A phenylalanine in a loop, with other hydrophobic side chains nearby, marks the binding site on this target, a Nudix hydrolase domain-containing protein from Veronia. The binder is a nanobody. Nothing here is measured: the structures and the effects on binding are all computed.

Target: MQRFCLSPCKDYDPQMLDRAETATRLRGIKTPTSAAVIVPFVERQGELFILFTRRASHLKHHPNQISFPGGKVDPEDVDTFATALREMEEEIGVMTGRDSIFGTLPILPTVSGYHVTPVLAFVDSDYQPTINHQEVDCLFEVPLRQILDQRSWGSHQIQFKGKTYNLDAVHYQGHLIWGVTAQILRIFIHQMGFK

Starting nanobody: QVQLQESGGGLVQAGGSLRLSCAASGTDFKLGFMGWYRQAPGKERELVAGIARNGITNYADSVKGRFTISRDNAKNTVYLQMNSLKPEDTAVYYCAVVSFTSKGIIRLRRYWGQGTQVTVSS

This is the structural model for those sequences.
């Protein structure tokens, strides 16, 4: 069964999926590592924002990229919800409970060989971050209205293994959000019925 | 502004089935995610099954293959079919919905039902 997913993932960008599949195949990865990210929603004066991190500049993989808090499933994690909550606390010191989770998005592959579950959660508007600078340079919030505005979206061209990929990207105040992170936003918009 | 009406809980023998339903009503909302949570004594309330507006579902590992979530967008109603019930499924089950507004300020709001007891006897 070619390209089978446990849940429908056909709504993700085929170019992003092709790039991740190509990387996995070329590395000889037979069993991708399970991972989770948290998509944290914060309310500001009645308006909804999404919290992002910028990866630390000294990291070996994906330095300076905009991402959600997250990481590999550890042996002590009882499920990917536990992974998502633990990683957010470890990276930025933000704690929330399992009852804050209101959904997940379909699993997606990465060029790094992970199968990532995006976990959707509410975070207290008064959260107090403590950034782990070994993993994260900074965090910032983007209003959902900007993400829903088509004028915020463009294309980010990358070269990978002799192919040119044109991947969705969001620009916001000098930040470039692309790749897996941008596709998580796209799927969230689609599944909520925004368009 | 969203009101939730749950039904379908009760006492059932292990191996039996129950069907929960939850109807949402109110004004000026669209329902994005709908789901069922459960809370066993001494534990946190946690998501058991969820369903997006476009019908994509998710399940906790402990219920996969036994529980089925579905929704009727015309009726703003979510259902949970629970088959092959085990004593470990005993909990208060809560319906929850995440509503959104599509005009003006973009908001998400989660609303909770009052909960319905499900008791699975040996």
């Amino acid at each position: 069964m070619q390209r089978f997913c446990l849940s429908p993932c056909k709504d993700y960008d085929p170019q992003m999926l092709d790039r991740a599949e190509t990387a996995t195949r070329l590395r000889g990865i037979k069993t991708p590592t399970s991972a989770a990210v948290i998509v944290p929603f914060v309310e500001r004066q009645g308006e909804l924002f999404i919290l992002f991190t910028r990866r630390a500049s000294h990291l070996k993989h994906h330095p300076n990229q905009i991402s959600f808090p997250g990481g590999k499933v550890d042996p002590e994690d009882v499920d990917t919800f536990a992974t998502a909550l633990r990683e957010m606390e470890e990276e930025i010191g933000v704690m929330t409970g399992r009852d804050s989770i209101f959904g997940t998005l379909p699993i997606l592959p990465t060029v790094s060989g992970y199968h990532v579950t995006p976990v959707l959660a509410f975070v207290d508007s008064d959260y107090q971050p403590t950034i782990n600078h070994q993993e994260v340079d900074c965090l910032f919030e983007v209003p959902l209205r900007q993400i829903l505005d088509q004028r915020s979206w463009g294309s980010h061209q990358i070269q990978f293994k002799g192919k040119t990929y044109n991947l969705d990207a969001v620009h916001y105040q000098g930040h470039l959000i692309w790749g897996v992170t941008a596709q998580i936003l796209r799927i969230f918009i689609h599944q909520m019925g925004f368009k | 502004q969203v009101q939730l009406q749950e039904s379908g809980g009760g006492l059932v023998q292990a191996g039996g089935s129950l069907r929960l339903s939850c109807a949402a009503s109110g004004t000026d909302f669209k329902l994005g995610f709908m789901g069922w949570y459960r809370q066993a004594p001494g534990k946190e309330r946690e998501l058991v099954a969820g369903i997006a507006r476009n019908g994509i579902t998710n399940y906790a590992d402990s219920v996969k293959g036994r529980f089925t979530i579905s929704r009727d967008n015309a009726k703003n109603t979510v259902y949970l079919q629970m088959n092959s019930l085990k004593p470990e499924d005993t909990a208060v089950y809560y319906c929850a919905v995440v509503s959104f507004t599509s005009k003006g300020i973009i908001r998400l709001r989660r609303y909770w039902g009052q909960g319905t007891q499900v008791t699975v006897s040996s």

Numbering is sequential along each chain, with no antibody scheme. Every mutation is in the binder, and each variant is built on and compared with the reference, the best design so far.

## Variant 1: Ala52 and Val98

Problem: Ala52 in CDR2 rests on target Gln191, and Val98 in CDR3 on target Phe102. What do Ala52→Leu and Val98→Ile do?

Solution: Predicted affinity increases, and this becomes the reference. Leu52 stays on Gln191, while Ile98 also reaches target Phe122. Fuller packing may explain the gain, though neither mutation can be credited alone.

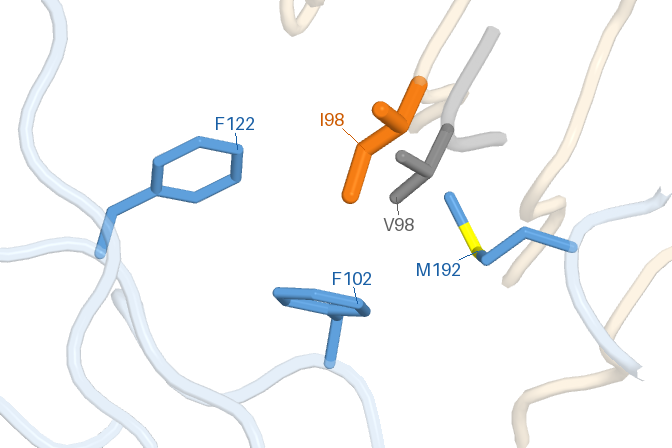
Val98→Ile, old side chain gray and new orange, with target Phe102, Phe122 and Met192 in blue. These views use one predicted model apiece and draw its polar contacts as dashes; the text counts only contacts that most of the models share.

## Variant 2: Asn58 and Phe100

Problem: Asn58 in CDR2 hydrogen-bonds to target Thr104, and Phe100 in CDR3 lies against target Phe194. How do Asn58→Lys and Phe100→Ile fare?

Solution: The predicted loss is large. The binder cannot be placed reliably, so no contacts are available to explain it.

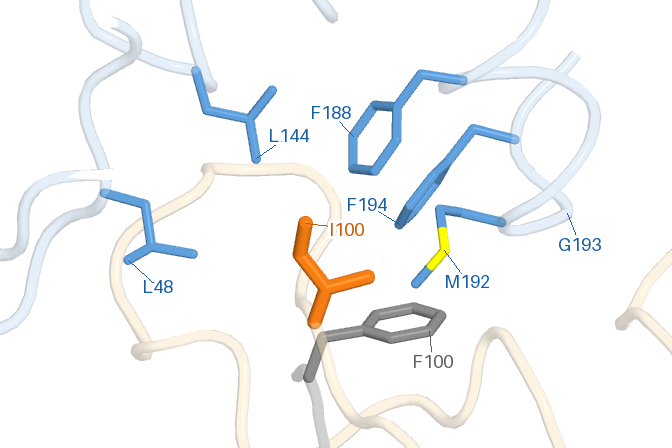
Phe100→Ile near target Met192, Gly193 and Phe194.

## Variant 3: Phe100 and Arg110

Problem: Phe100 meets target Phe194, while Arg110 in CDR3 touches target Phe122 and hydrogen-bonds to the Asp99 backbone. What follows from Phe100→Tyr and Arg110→Ile?

Solution: The variant is far inferior by the score, and its placement is uncertain. Isoleucine's side chain cannot donate arginine's hydrogen bond, which may contribute.

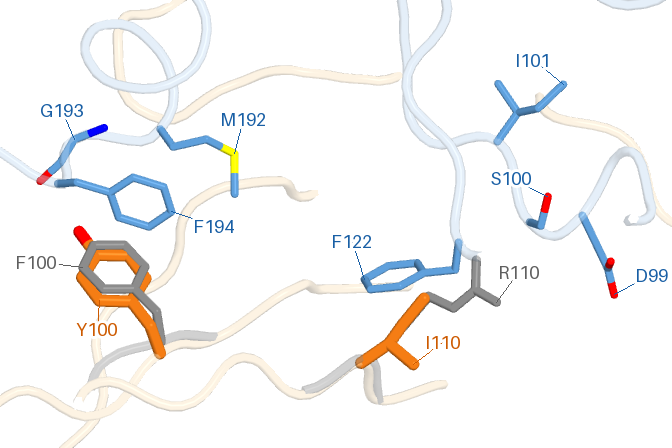
Arg110→Ile and Phe100→Tyr, laid onto the reference's pose, with target Asp99, Phe122 and Phe194.

## Variant 4: Arg53 and Ile105

Problem: Arg53 in CDR2 pairs backbones with target Gln191 and leans on Met192; Ile105 in CDR3 contacts target Glu47. What about Arg53→Gln with Ile105→Lys?

Solution: Predicted affinity decreases sharply. Lys105 touches Glu47 without forming a salt bridge, and Gln53 only grazes the target. The lost backbone bond is a plausible cause.

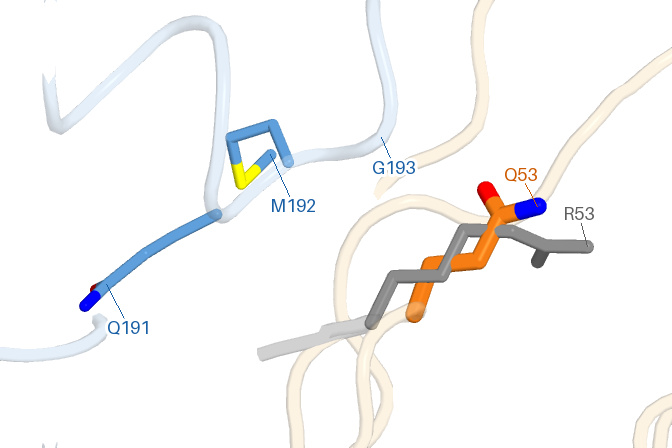
Arg53→Gln beside target Gln191, Met192 and Gly193.

## Variant 5: Asn58 and Arg109

Problem: Asn58 bonds to target Thr104, and Arg109 in CDR3 just brushes target Glu43. Where do Asn58→Met and Arg109→Glu lead?

Solution: They bring a large predicted loss, with no dependable model of the complex. Methionine may forfeit the hydrogen bonds, and glutamate may repel Glu43.

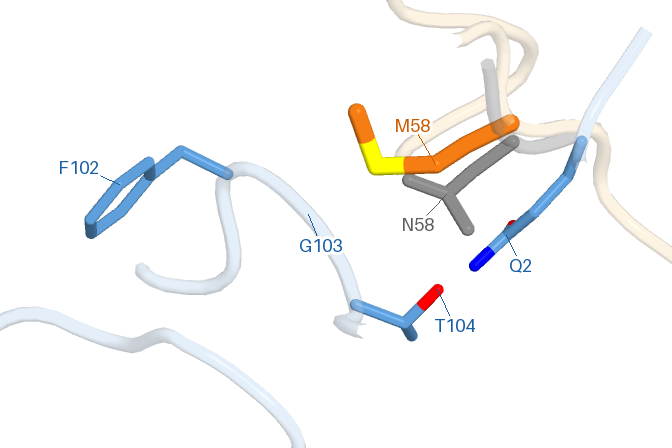
Asn58→Met near target Phe102, Gly103 and Thr104.

## Variant 6: Phe33 and Ile106

Problem: Phe33 in CDR1 contacts target Phe102, and Ile106 in CDR3 nestles among target Leu144, Leu148 and Phe194. What happens with Phe33→Leu and Ile106→Pro?

Solution: The variant is predicted to bind far more weakly. Leu33 keeps Phe102 and adds target Met192, but Pro106 retains only Leu148, and CDR2 loses backbone bonds to target Gln191. Proline probably fills the hydrophobic patch poorly.

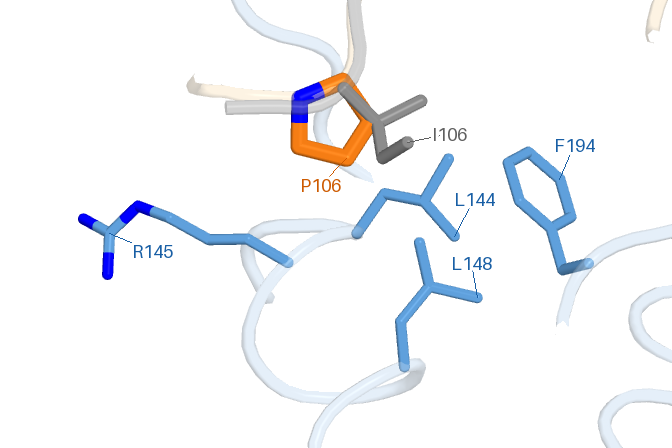
Ile106→Pro with target Leu144, Arg145, Leu148 and Phe194.

## Variant 7: Ile106 and Arg109

Problem: With Ile106 in that same patch and Arg109 skimming target Glu43, what do Ile106→Ser and Arg109→Ser bring?

Solution: Predicted affinity decreases steeply, and no trustworthy pose emerges. A small, polar serine would be expected to suit the target's leucines badly.

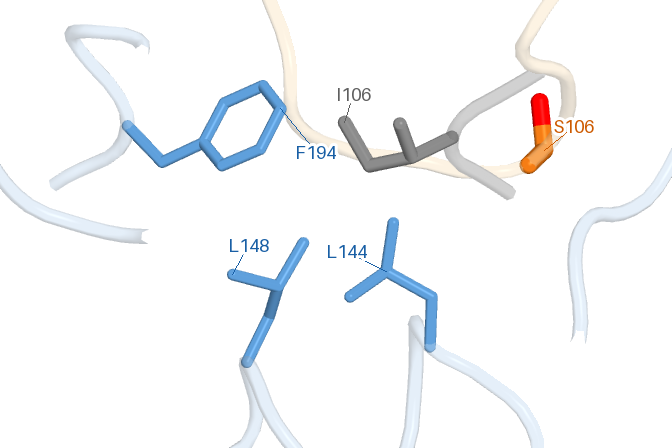
Ile106→Ser among target Leu144, Leu148 and Phe194.

## Variant 8: Leu52 and Arg109

Problem: Leu52 rests on target Gln191, and Arg109 is at the edge of target Glu43. How does Leu52→Val with Arg109→Thr compare?

Solution: It is far inferior by the score and lacks a reliable pose. All three replacements of Arg109 end this way, hinting that its charge matters despite its slight contact, although each comes with another mutation.

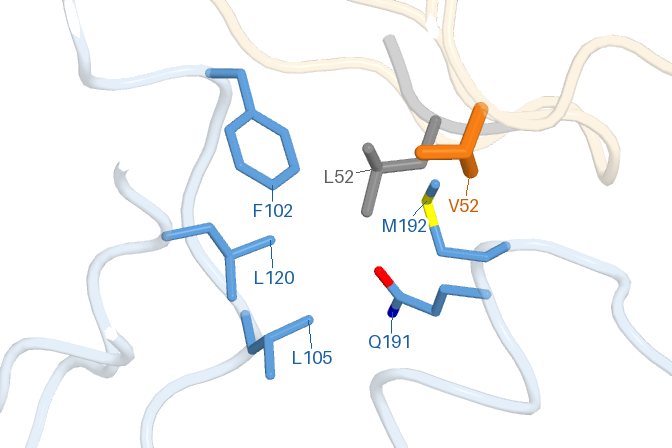
Leu52→Val near target Phe102, Gln191 and Met192.

## Variant 9: Asn54 and Ile56

Problem: In CDR2, Asn54 bonds to the backbones of target His190 and Gln191, and Ile56 lies on target Pro106 and Gln191. What is the effect of Asn54→Gly and Ile56→Asn?

Solution: A predicted gain makes this the reference. Gly54 keeps the Gln191 backbone bond, which needs no side chain. Asn56 preserves the packing and adds a hydrogen bond to the backbone of target Thr104, perhaps outweighing the bonds lost at binder positions 54 and 58.

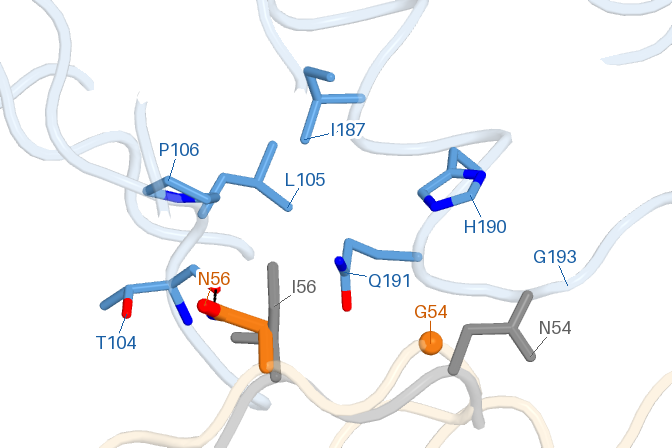
Ile56→Asn and Asn54→Gly with target Thr104, Pro106, His190 and Gln191.

## Variant 10: Phe33 and Arg53

Problem: Phe33 touches target Phe102, and Arg53 engages target Gln191 and Met192. What comes of Phe33→Tyr and Arg53→Val?

Solution: The variant is predicted to bind more weakly. Both positions keep their contacts, and Tyr33 adds a bond to the Phe102 backbone. The cost may lie elsewhere, as binder Glu46 loses its salt bridge to target Arg98.

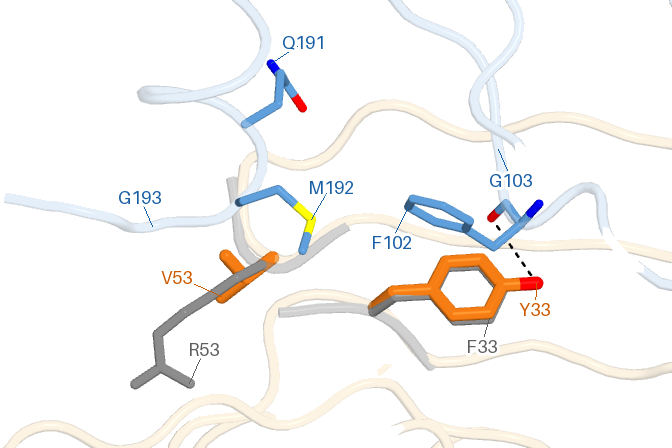
Arg53→Val and Phe33→Tyr with target Phe102, Gln191 and Met192.

## Variant 11: Phe33 and Arg110

Problem: Phe33 sits on target Phe102, and Arg110 spans target Asp99 and Phe122. How do Phe33→Leu and Arg110→Gln perform?

Solution: Predicted affinity decreases. Both new residues keep their aromatic partners, but Gln110 misses Asp99, as do binder framework residues Tyr37 and Arg45. A looser hold on that aspartate is the likely reason.

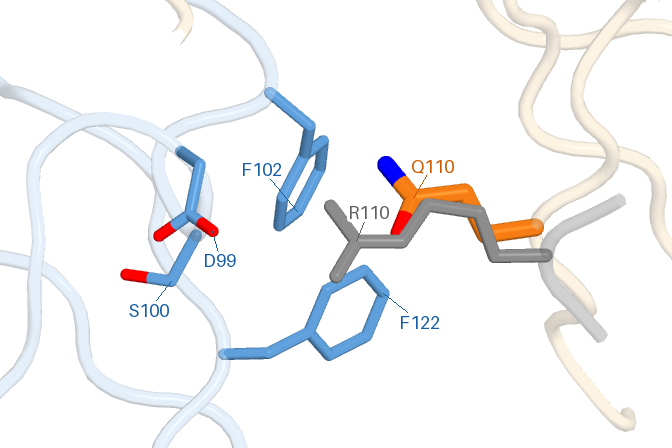
Arg110→Gln near target Asp99, Ser100 and Phe122.

## Variant 12: Phe100 and Arg110

Problem: Phe100 contacts target Phe194, and Arg110 holds the backbone of target Asp99. What do Phe100→Ile and Arg110→Leu change?

Solution: There is a large predicted loss. Ile100 reaches target Met192 and Phe194, but Leu110 drops the backbone bond and scarcely meets target Phe122. Binder Arg45 also loses its salt bridge to Asp99, so weakened polar anchoring may be responsible.

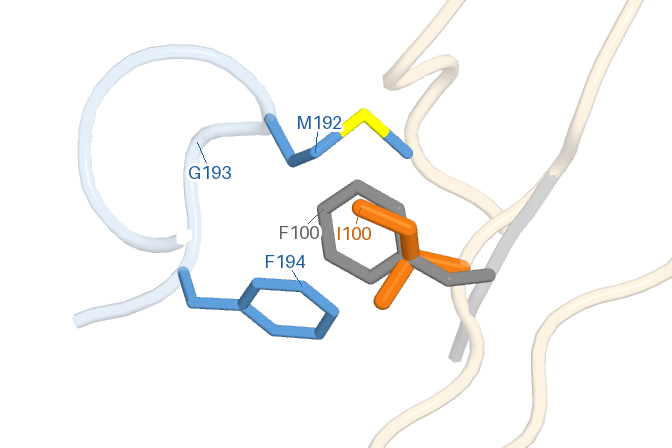
Phe100→Ile against target Met192, Gly193 and Phe194.

## Variant 13: Gly54 and Asn56

Problem: Gly54 bonds to target Gln191, and Asn56 to target Thr104 and Gln191. What results from Gly54→Asn and Asn56→Tyr?

Solution: Predicted affinity is essentially unchanged, and the reference stays. Asn54 regains target His190, while Tyr56 trades the Thr104 bond for packing on target Thr104 and Leu105. These exchanges seem to balance.

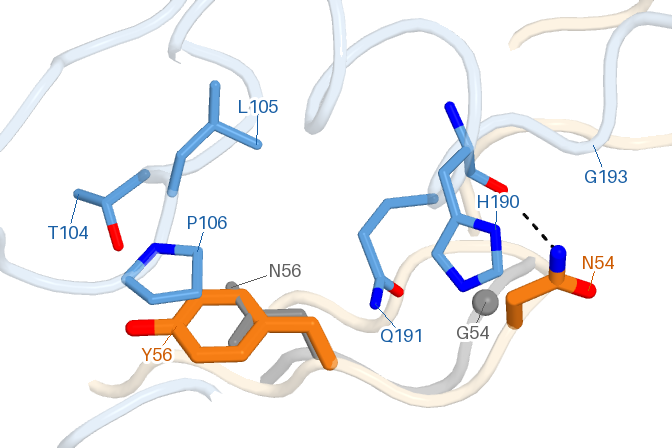
Asn56→Tyr and Gly54→Asn with target Thr104, Leu105, His190 and Gln191.

## Variant 14: Phe100 and Arg110

Problem: Given Phe100 on target Phe194 and Arg110 on target Asp99 and Phe122, how does Phe100→Ile fare with Arg110→His?

Solution: The variant is predicted to bind much more weakly. Ile100 again touches target Met192 and Phe194; His110 keeps Phe122 but not Asp99. Gln110 has the same contacts in a milder loss, suggesting that removing the ring at binder position 100 also costs something.

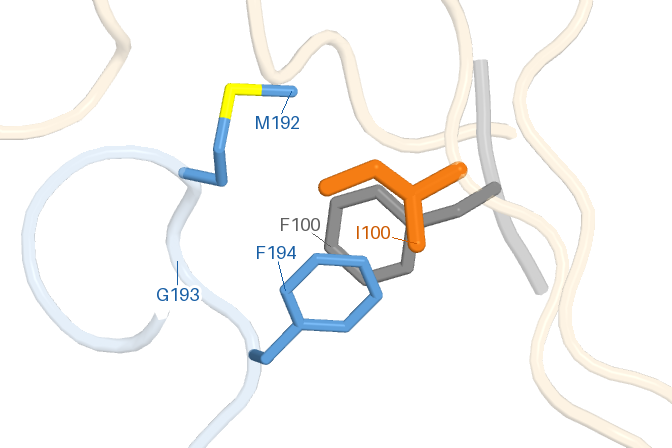
Phe100→Ile beside target Met192, Gly193 and Phe194.

## Variant 15: Phe33 and Ile105

Problem: Phe33 lies against target Phe102, and Ile105 against target Glu47. What should we expect of Phe33→Lys and Ile105→Leu?

Solution: The pair is far inferior by the score. Both contacts persist, but binder Tyr37 and Arg45 let go of target Asp99. A charge beside the nonpolar Phe102 ring is probably costly.

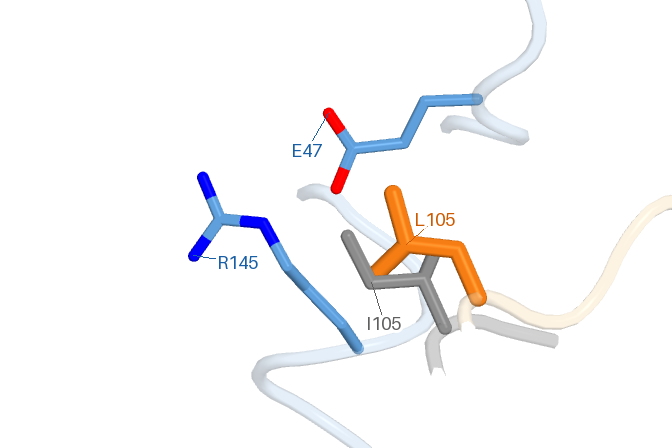
Ile105→Leu with target Glu47 and Arg145.

## Variant 16: Phe33 and Arg107

Problem: Phe33 meets target Phe102, and Arg107 in CDR3 bonds to the backbones of target Gln45 and Gly46. What about Phe33→Ile and Arg107→Ile?

Solution: The variant is about level by the score and is not carried forward. Ile33 contacts target Phe102 and Met192, and Ile107 lies along target Glu43, Gly46 and Glu47. New packing may offset the lost hydrogen bonds.

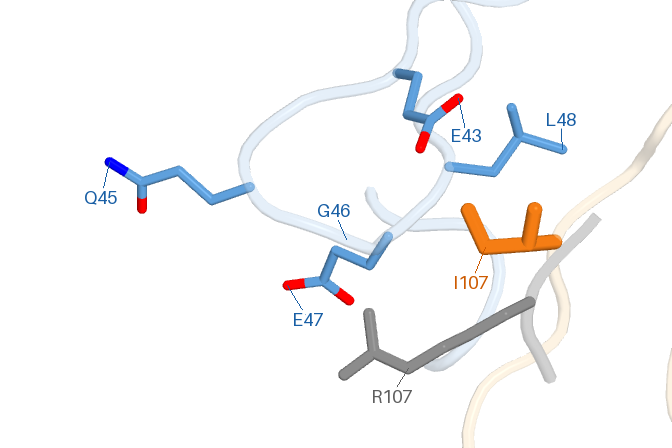
Arg107→Ile near target Glu43, Gln45, Gly46 and Glu47.

## Variant 17: Asn58 and Ile106

Problem: Asn58 now rests on target Gly103 and Thr104 without hydrogen bonds, and Ile106 on target Leu148 and Phe194. What do Asn58→Thr and Ile106→Val yield?

Solution: The variant is predicted to bind more tightly and becomes the reference. Thr58 hydrogen-bonds to Thr104 and reaches target Phe81. Val106 pairs backbones with target Leu48 and contacts Leu144, Arg145 and Leu148. Compact, branched side chains appear to fit, though their separate shares are unknown.

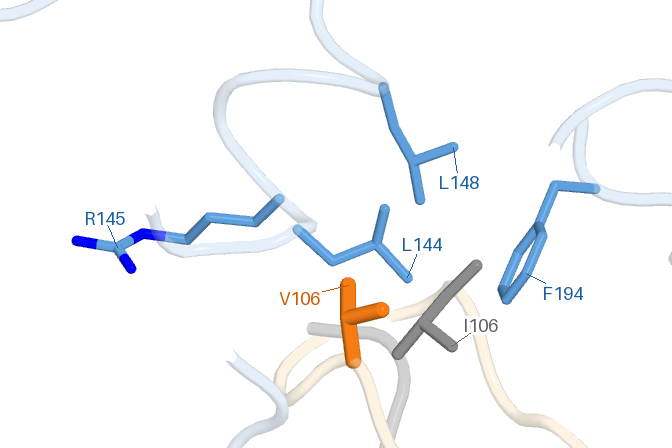
Ile106→Val among target Leu144, Arg145, Leu148 and Phe194.

## What the target wants

Variant 17 is the overall best, far superior to the start by the score. It carries Ala52→Leu, Asn54→Gly, Ile56→Asn, Asn58→Thr, Val98→Ile and Ile106→Val.

Final nanobody: QVQLQESGGGLVQAGGSLRLSCAASGTDFKLGFMGWYRQAPGKERELVAGILRGGNTTYADSVKGRFTISRDNAKNTVYLQMNSLKPEDTAVYYCAVISFTSKGIVRLRRYWGQGTQVTVSS

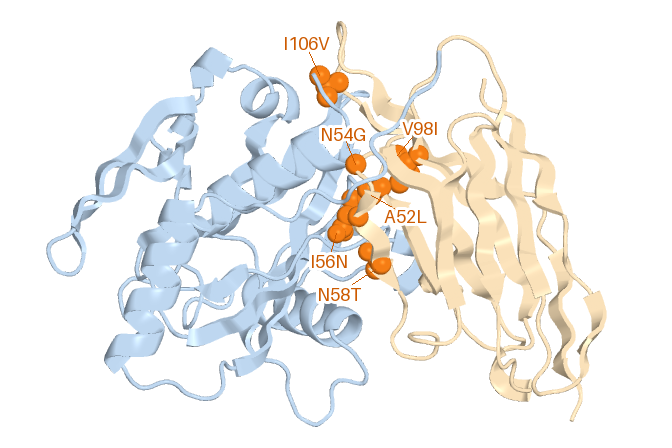
The final complex, target pale blue and binder pale orange, with side chains that differ from the start as orange spheres.

Because the mutations come in pairs, preferences at single positions are inferences. The predictions favor hydrophobic binder residues over the target's nonpolar surface: Phe33 and Ile98 on target Phe102, Phe100 on target Phe194, and Val106 on target Leu144 and Leu148. In CDR2 they favor Leu52 and intact backbone bonds at target Gln191, with the small polar Asn56 and Thr58 bonding to target Thr104. They also favor keeping binder Arg109 near target Glu43, and binder Arg45 and Arg110 on target Asp99.

Binder positions 54, 56 and 107 appear to allow some variety. The predictions argue against lysine at 33, long side chains at 58, proline or serine at 106, and replacing Arg53, Phe100, Arg109 or Arg110.